# Fitting a minibinder to a phosphohexomutase C-terminal domain

The target, an alpha-D-phosphohexomutase C-terminal domain-containing protein from Bacteroidota: MSKQKIELTPDIDTDAILQKVIKRFSGEQITDIDGVKIDFSDKWVHLRKSNTEPIIRIYSEAKSQEEAEEVGKQIIDIVKELK

The starting design, a 94-residue minibinder: SNLRPDSALFRQALAKIRRLPDTPEGRALKRLGETARNGGTVEEVFRLVTAAARAAKAAGSPRAMNLLYELVVTLPDDPVVDRYVDRIDAIRNQ

Co-folded model of the target and the binder:
Amino acid sequence: MSKQKIELTPDIDTDAILQKVIKRFSGEQITDIDGVKIDFSDKWVHLRKSNTEPIIRIYSEAKSQEEAEEVGKQIIDIVKELK
Amino acid sequence: SNLRPDSALFRQALAKIRRLPDTPEGRALKRLGETARNGGTVEEVFRLVTAAARAAKAAGSPRAMNLLYELVVTLPDDPVVDRYVDRIDAIRNQ
């Protein structure tokens, strides 16, 4: 599994980040209650707000560690673009 | 409490686990899921995560391993989840 994170600053709204991710991946299967889970055909990504740090945690699972890391990076790159 | 998950994603993962056949890895995952649902302690759940990971690896079951990750990342308390994921990864890569 890949574990990655997005660091939050005072000018970044967690809900806005999650909504932008939901909108960008609207063609996939999304469960967006109590966090965001994106189901692709053979991999998934789970985003959740940290209870202890100003971050969003990104958990990614795929057929390989490399693919898991790649899909997590795709999420991070999209968030960086949406600034 | 933080060790008594009550989220849609937790319930979704638990429902998939409950449908597993009666195999060693299926039983280990069901035991973990029920204990987490009923508010098991961090250490009790850690032992069951370990047992489920070992059973899933011994079975060579990608489905069981995936469902274990799906369940664990829904649990409350970020540092606990990170510890459980690290434990599963360690067993998977042995």

The site lay across the target's strands and adjoining loops. Binder helix 4 covered an aromatic patch of target W44, H46 and Y59, while helix 1 met the target's T31 to K37 stretch. Helix 5 ran past the target's basic R48, R57 and K3 toward its M1 and E61.

All structures and binding effects here were computed, so however reasonable they look, they remain unmeasured predictions. Each variant was made from, and compared with, the working design, meaning the best one up to that point.

## The aromatic patch and its flanks

The first variant was L9→F + L75→Q + D86→E. Binder L9 had rested against target T31 and K37, the L75 backbone had hydrogen-bonded to target R48, and D86 had formed a salt bridge with target K3. The combination was predicted to be harmful. F9 reached more of the target and Q75 kept the backbone bond, but E86 lost the bridge. The extra contact apparently did not make up for a looser helix 5.

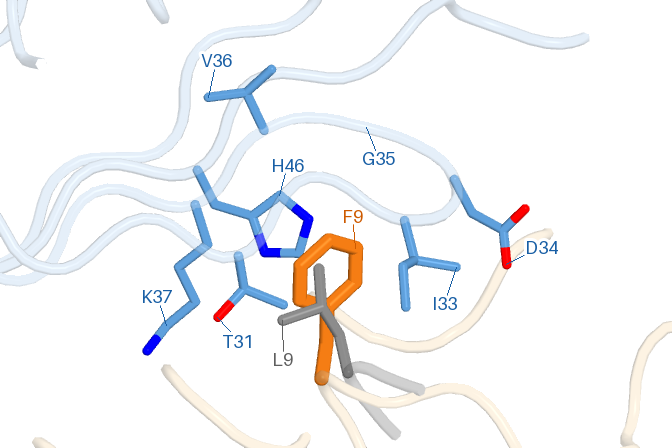
Binder L9→F, with the old side chain in gray, the new one in orange, and target residues including T31, I33, K37 and H46 in blue. In every panel, a dashed line is a polar contact in that particular model; the text counts only contacts that most of the models share.

In N66→S + V81→I + Y84→F, binder N66 had hydrogen-bonded to target W44, V81 had touched target Y59, and Y84 had lacked a steady partner. This set was predicted to be helpful and became the working design. S66 and I81 kept the same partners, and F84 stayed off the target. The larger isoleucine may have fitted the tyrosine ring better, though no mutation could be credited alone.

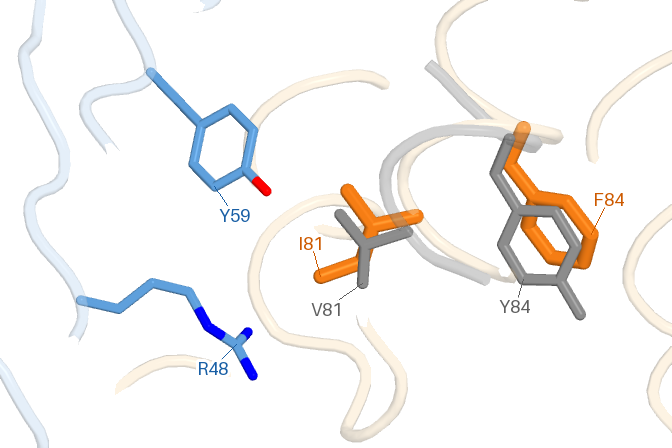
Binder V81→I + Y84→F beside target R48 and Y59.

Next came Y69→F + L75→N + V85→L. Binder Y69 had lain against target M1, W44 and E61, L75 had made its backbone bond, and V85 had touched target M1 and K3. The predicted effect was harmful. F69 and N75 preserved their contacts, but L85 traded target K3 for Y59, and binder D86 lost its bridge to that lysine. The bulkier leucine may have shifted helix 5.

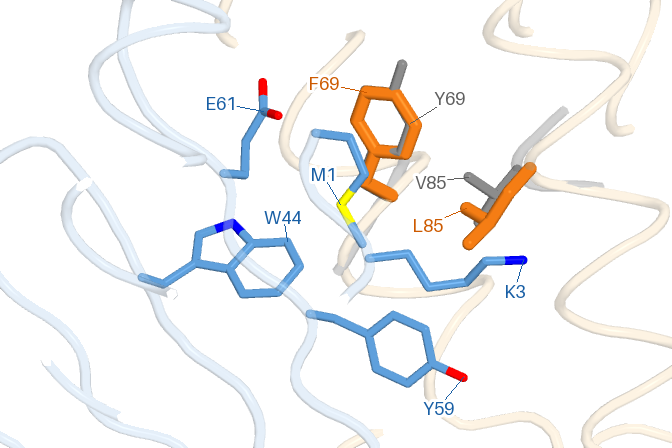
Binder Y69→F + V85→L with target M1, K3, W44, Y59 and E61.

L9→I + L75→F + R92→T altered the leucine now touching target T31, K37 and H46, the loop residue bonded to target R48, and the arginine paired with target E61. It was predicted to be harmful. I9 and F75 retained those contacts, whereas T92 had none and binder Y69 also left target E61. The missing salt bridge was a plausible cause.

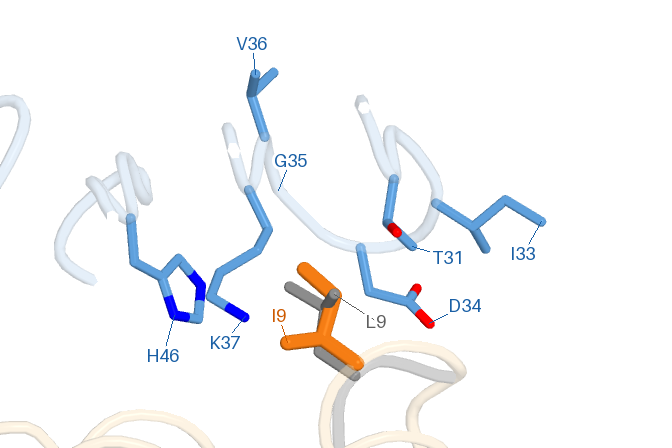
Binder L9→I near target T31, G35, K37 and H46.

Before A8→K + E70→A + V73→Q, binder A8 had met target I33 and D34, E70 had bridged to target K37 and leaned on W44, and V73 had sat on the aromatic patch. These mutations were predicted to be very harmful, and the binder could no longer be placed reliably. Putting a polar amide on the rings while deleting a neighboring salt bridge probably undermined the center of the interface.

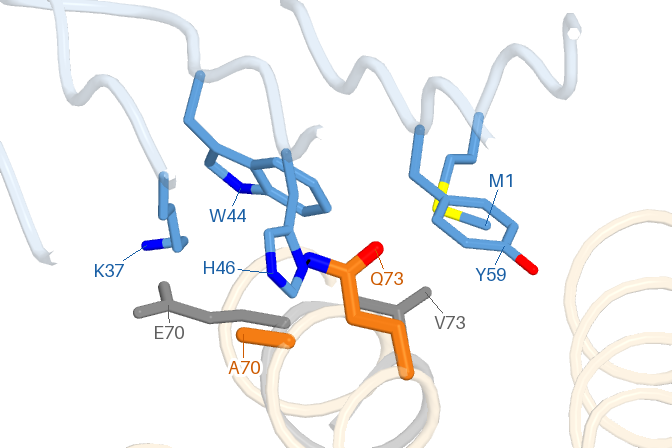
Binder V73→Q + E70→A with target M1, K37, W44, H46 and Y59.

L9→I + Y69→I + I81→V changed the binder residues lying against target T31, W44 and Y59, respectively. The prediction was that it would be harmful. I9 and V81 held their partners, but I69 fell short of target E61, and binder V73 lost target M1. A short, branched side chain likely covered this surface less well than tyrosine.

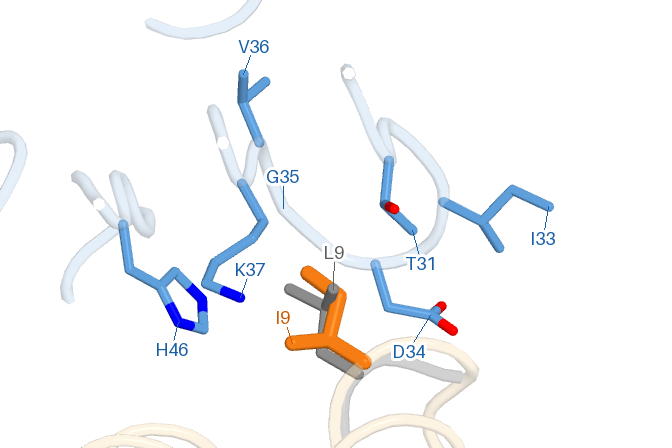
Binder L9→I alongside target T31, K37 and H46.

## The target's D34 loop and basic edge

With S7→Y + L9→V + S66→Y, the affected contacts were binder S7 on target D34, L9 on target T31, K37 and H46, and the S66 hydrogen bond to target W44. A strongly harmful effect was predicted. Y7 had no stable contact, and V9 missed target H46. Y66 spread over target D42, K43, W44 and E61, but binder Y69 lost target W44 and binder V73 lost target H46, suggesting that the new ring displaced its neighbors.

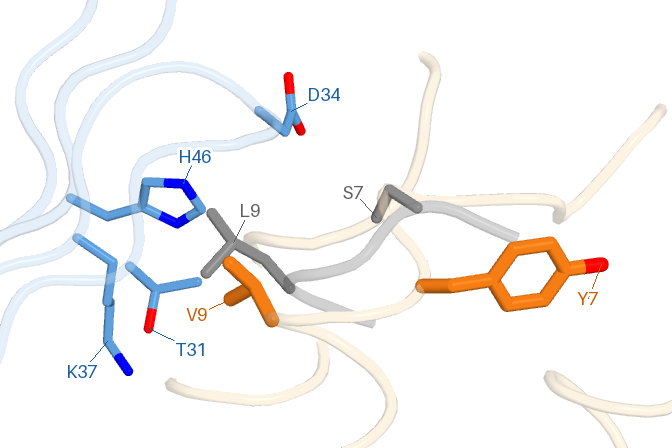
Binder L9→V + S7→Y with target T31, D34, K37 and H46.

A8→L + Y69→R + D78→A replaced the alanine by target I33, the tyrosine on target W44, and an aspartate that had bridged to target R48 and R57 and hydrogen-bonded to S50. It was predicted to be severely harmful, leaving no trustworthy model of the complex. Extra positive charge near a basic surface, together with the loss of the ring, may have been responsible.

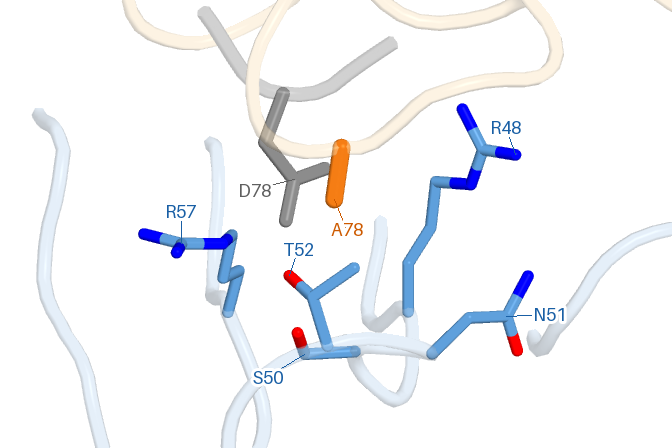
Binder D78→A with target R48, S50, N51, T52 and R57.

In A8→D + K16→E + L75→Q, binder A8 had contacted target I33 and D34, K16 had sat near the like-charged target K37, and L75 had bonded to target R48. This variant was predicted to be very harmful. D8 and Q75 kept the old contacts and E16 found no partner, so the contacts did not explain the drop. Repulsion between binder D8 and target D34 was one possibility.

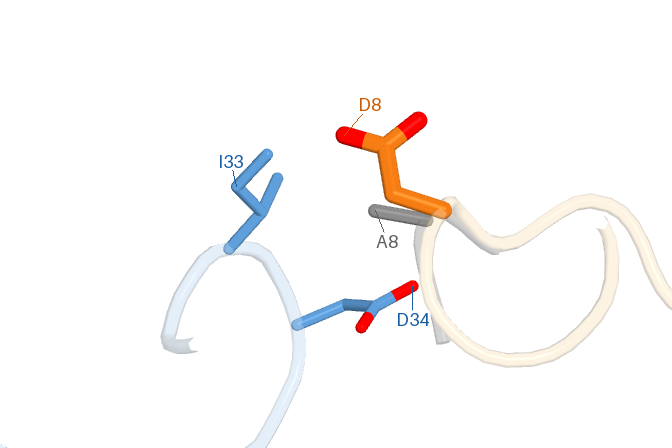
Binder A8→D next to target I33 and D34.

L9→M + Q12→L + D89→N followed. Binder L9 had touched target T31, K37 and H46, Q12 had hydrogen-bonded to target T31, and D89 had only grazed target M1. Together they were predicted to be helpful, and all were carried forward. M9 added target I33 and D34, L12 settled on that same isoleucine, and N89 hydrogen-bonded to the target M1 backbone. Better nonpolar cover of target I33 and the amide's hydrogen bond could both have contributed.

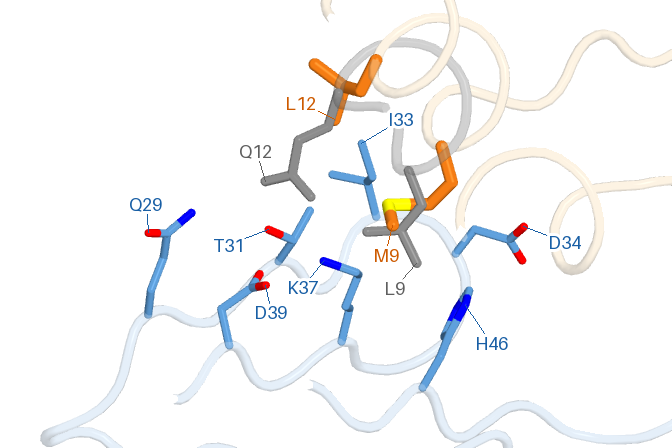
Binder L9→M + Q12→L near target T31, I33, D34, K37 and H46.

A8→K + K16→V + D78→V changed the alanine on target I33, the lysine near target K37, and the aspartate paired with target R48 and R57. It was predicted to be harmless but no better, so the working design stayed. K8 still touched target I33, V16 had no steady contact, and V78 lay against target R57 without the salt bridges. Those bridges seemed dispensable here, unless the other mutations offset their loss.

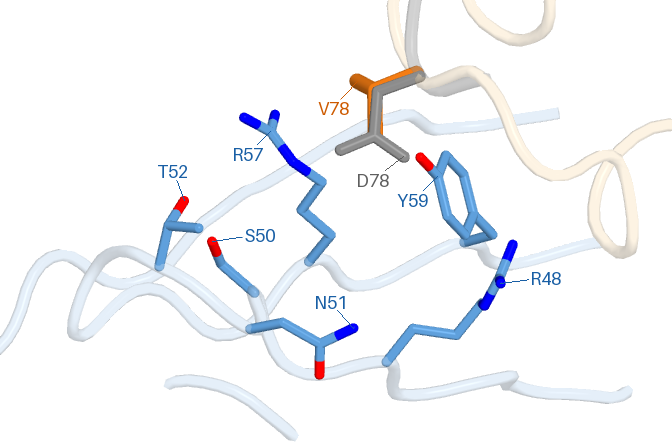
Binder D78→V near target R48, S50 and R57.

For E70→V + L75→N + D82→W, binder E70 and D82 had been paired with target K37 and K3, respectively, while L75 had just brushed target R48. The result was predicted to be highly harmful. V70 kept only target W44, N75 remained marginal, and W82 lay over target M1, K3 and Y59. Nonpolar contact appeared to be a poor substitute for pairing with the lysines.

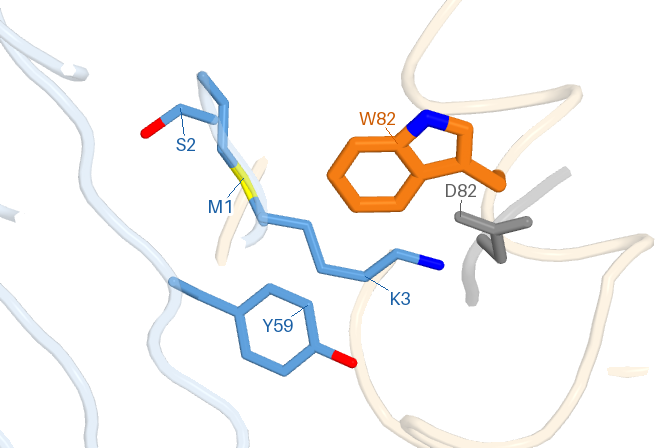
Binder D82→W with target M1, S2, K3 and Y59.

## The scaffold and the polar rim

L3→I + K30→R + M65→F involved binder residues that had no steady contact with the target. It was predicted to be helpful and became the working design. The new side chains also stayed off the target. Elsewhere, binder S7 gained a hydrogen bond to target D34, and target R48 regained the binder L75 backbone while losing its bridge to binder D78. A subtle adjustment of the binder's fold was conceivable, but no direct contact explained the gain.

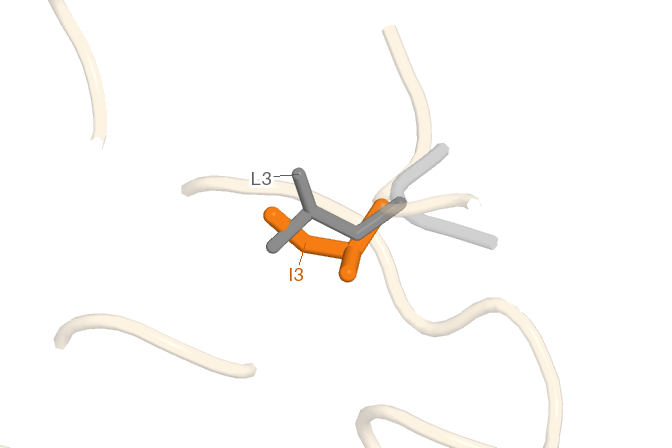
Binder L3→I, with no target residue near enough to be drawn.

Before L12→D + K16→Q + R92→Y, binder L12 had covered target I33, K16 had neighbored target K37, and R92 had held target E61 and the A62 backbone. The set was predicted to be very harmful. D12 and Q16 had no stable partners, and Y92 bonded to the target K63 backbone instead. Giving up both a hydrophobic contact and a salt bridge probably accounted for this.

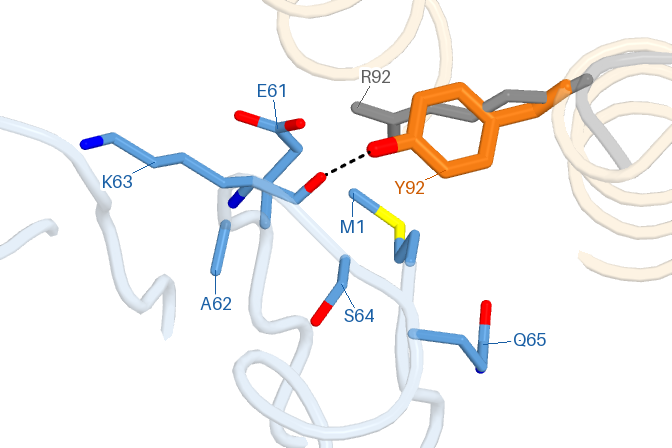
Binder R92→Y near target E61, A62 and K63.

L12→E + E70→D + P76→R replaced the leucine on target I33, the glutamate on target K37 and W44, and a proline skimming target N51. Its predicted effect was strongly harmful. E12 left target I33, and the R76 backbone bonded to target N51. D70 kept the salt bridge but lost target W44, as did binder V73, suggesting that glutamate's length mattered as well as its charge.

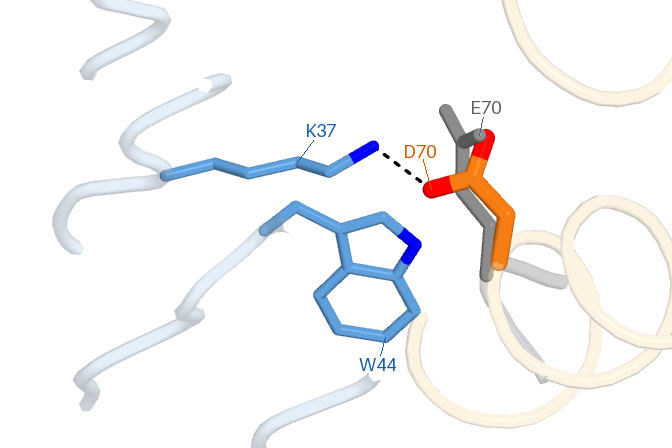
Binder E70→D with target K37 and W44.

In T74→I + D82→S + D86→V, binder T74 had lightly touched target H46 and R48, and both aspartates had bridged to target K3. This was predicted to be harmful. I74 stayed peripheral, S82 made a hydrogen bond to the lysine, and V86 lost contact. Binder D78 picked up a bridge to target K3, which apparently did not replace the acidic pair.

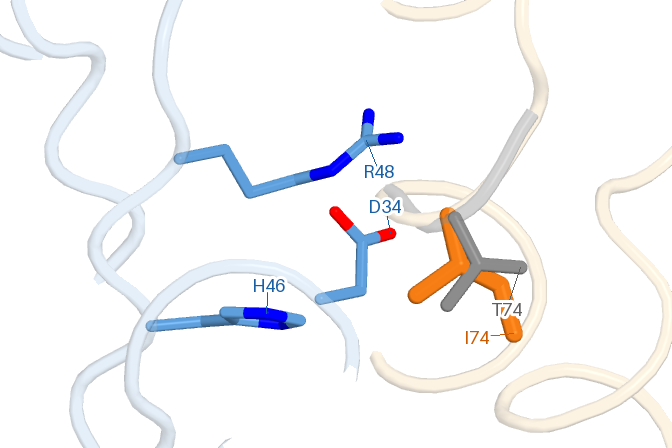
Binder T74→I with target D34, H46 and R48.

T74→S + L75→V + N89→L changed that same threonine, the loop residue bonded to target R48, and the asparagine bonded to target M1. It was predicted to be very harmful. S74 made only slight contact, V75 kept the backbone bond, and L89 merely brushed target M1, while binder S7 and R92 also lost hydrogen bonds. Removing the amide may have loosened the end of helix 5.

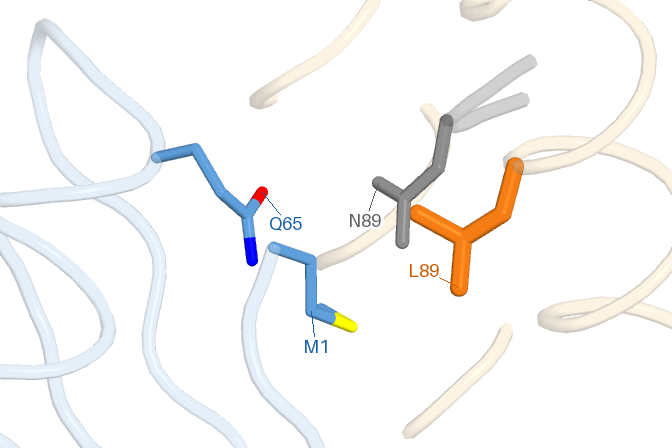
Binder N89→L with target M1 and Q65.

E70→L + I81→F + R92→K altered the binder's partners for target K37, Y59 and E61, respectively. A harmful effect was predicted. K92 reproduced arginine's contacts, but L70 lay against target K37 and W44 without a salt bridge, and F81 lost target Y59. The latter two changes were the likelier causes.

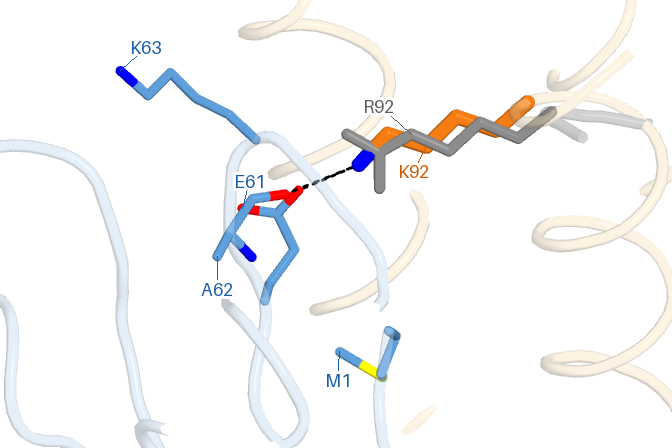
Binder R92→K with target M1, E61, A62 and K63.

In L12→F + S66→A + D82→E, binder L12 had touched target I33, S66 had hydrogen-bonded to target W44, and D82 had bridged to target K3. The variant was predicted to be harmful. F12 added target T31 and E82 added target R57 and Y59, but A66 could not make the tryptophan hydrogen bond. That loss, or strain from the larger side chains, may have outweighed the gains.

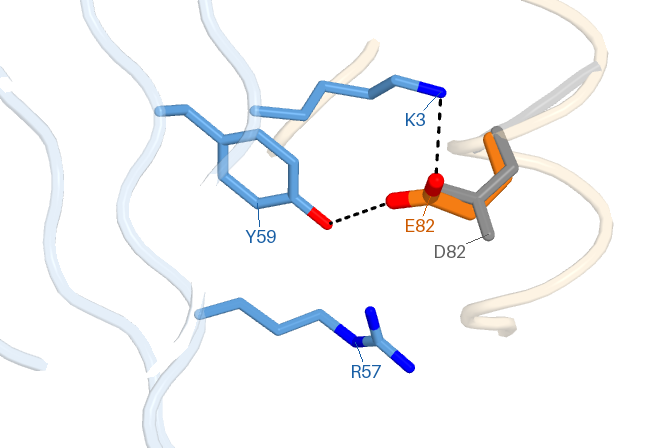
Binder D82→E with target K3, R57 and Y59.

## The whole interface

The best design overall: SNIRPDSAMFRLALAKIRRLPDTPEGRALRRLGETARNGGTVEEVFRLVTAAARAAKAAGSPRAFSLLYELVVTLPDDPVIDRFVDRINAIRNQ

It carried N66→S + V81→I + Y84→F, then L9→M + Q12→L + D89→N, then L3→I + K30→R + M65→F. Collectively these were predicted to be very helpful relative to the start, and the interface was modelled with confidence.

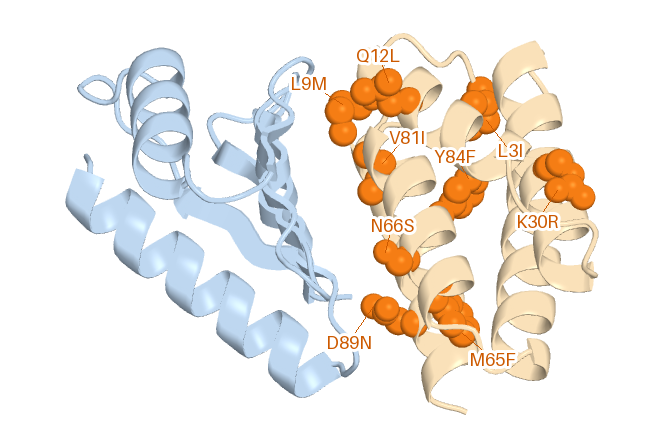
The final complex, with the target in pale blue, the binder in pale orange, and side chains that differ from the start as orange spheres.

Because mutations always came in groups, the preferences at single positions were inferences. At the center, the predictions favored compact nonpolar side chains on the target's aromatic patch and M1, supplied by binder V73, I81 and V85, beside the ring of Y69. They also favored a small hydrogen-bonding residue at binder 66 for target W44, and glutamate at 70, long enough to touch that tryptophan while pairing with target K37.

On helix 1, they favored flexible methionine at 9 and leucine at 12 around target I33. On helix 5, they favored aspartates at 82 and 86 for target K3, an amide at 89 for the target M1 backbone, and a basic residue at 92 for target E61. Binder 78 was more forgiving than its salt bridges implied.

The predictions argued against acids at binder 8 and 12, a polar residue at 73, and large rings at 66, 81 or 82. Leucine remained the favored choice at 75, since every variant replacing it fared worse even when the backbone bond survived. Across this site, they favored preserving the existing packing and polar pairs over simply touching more of the target.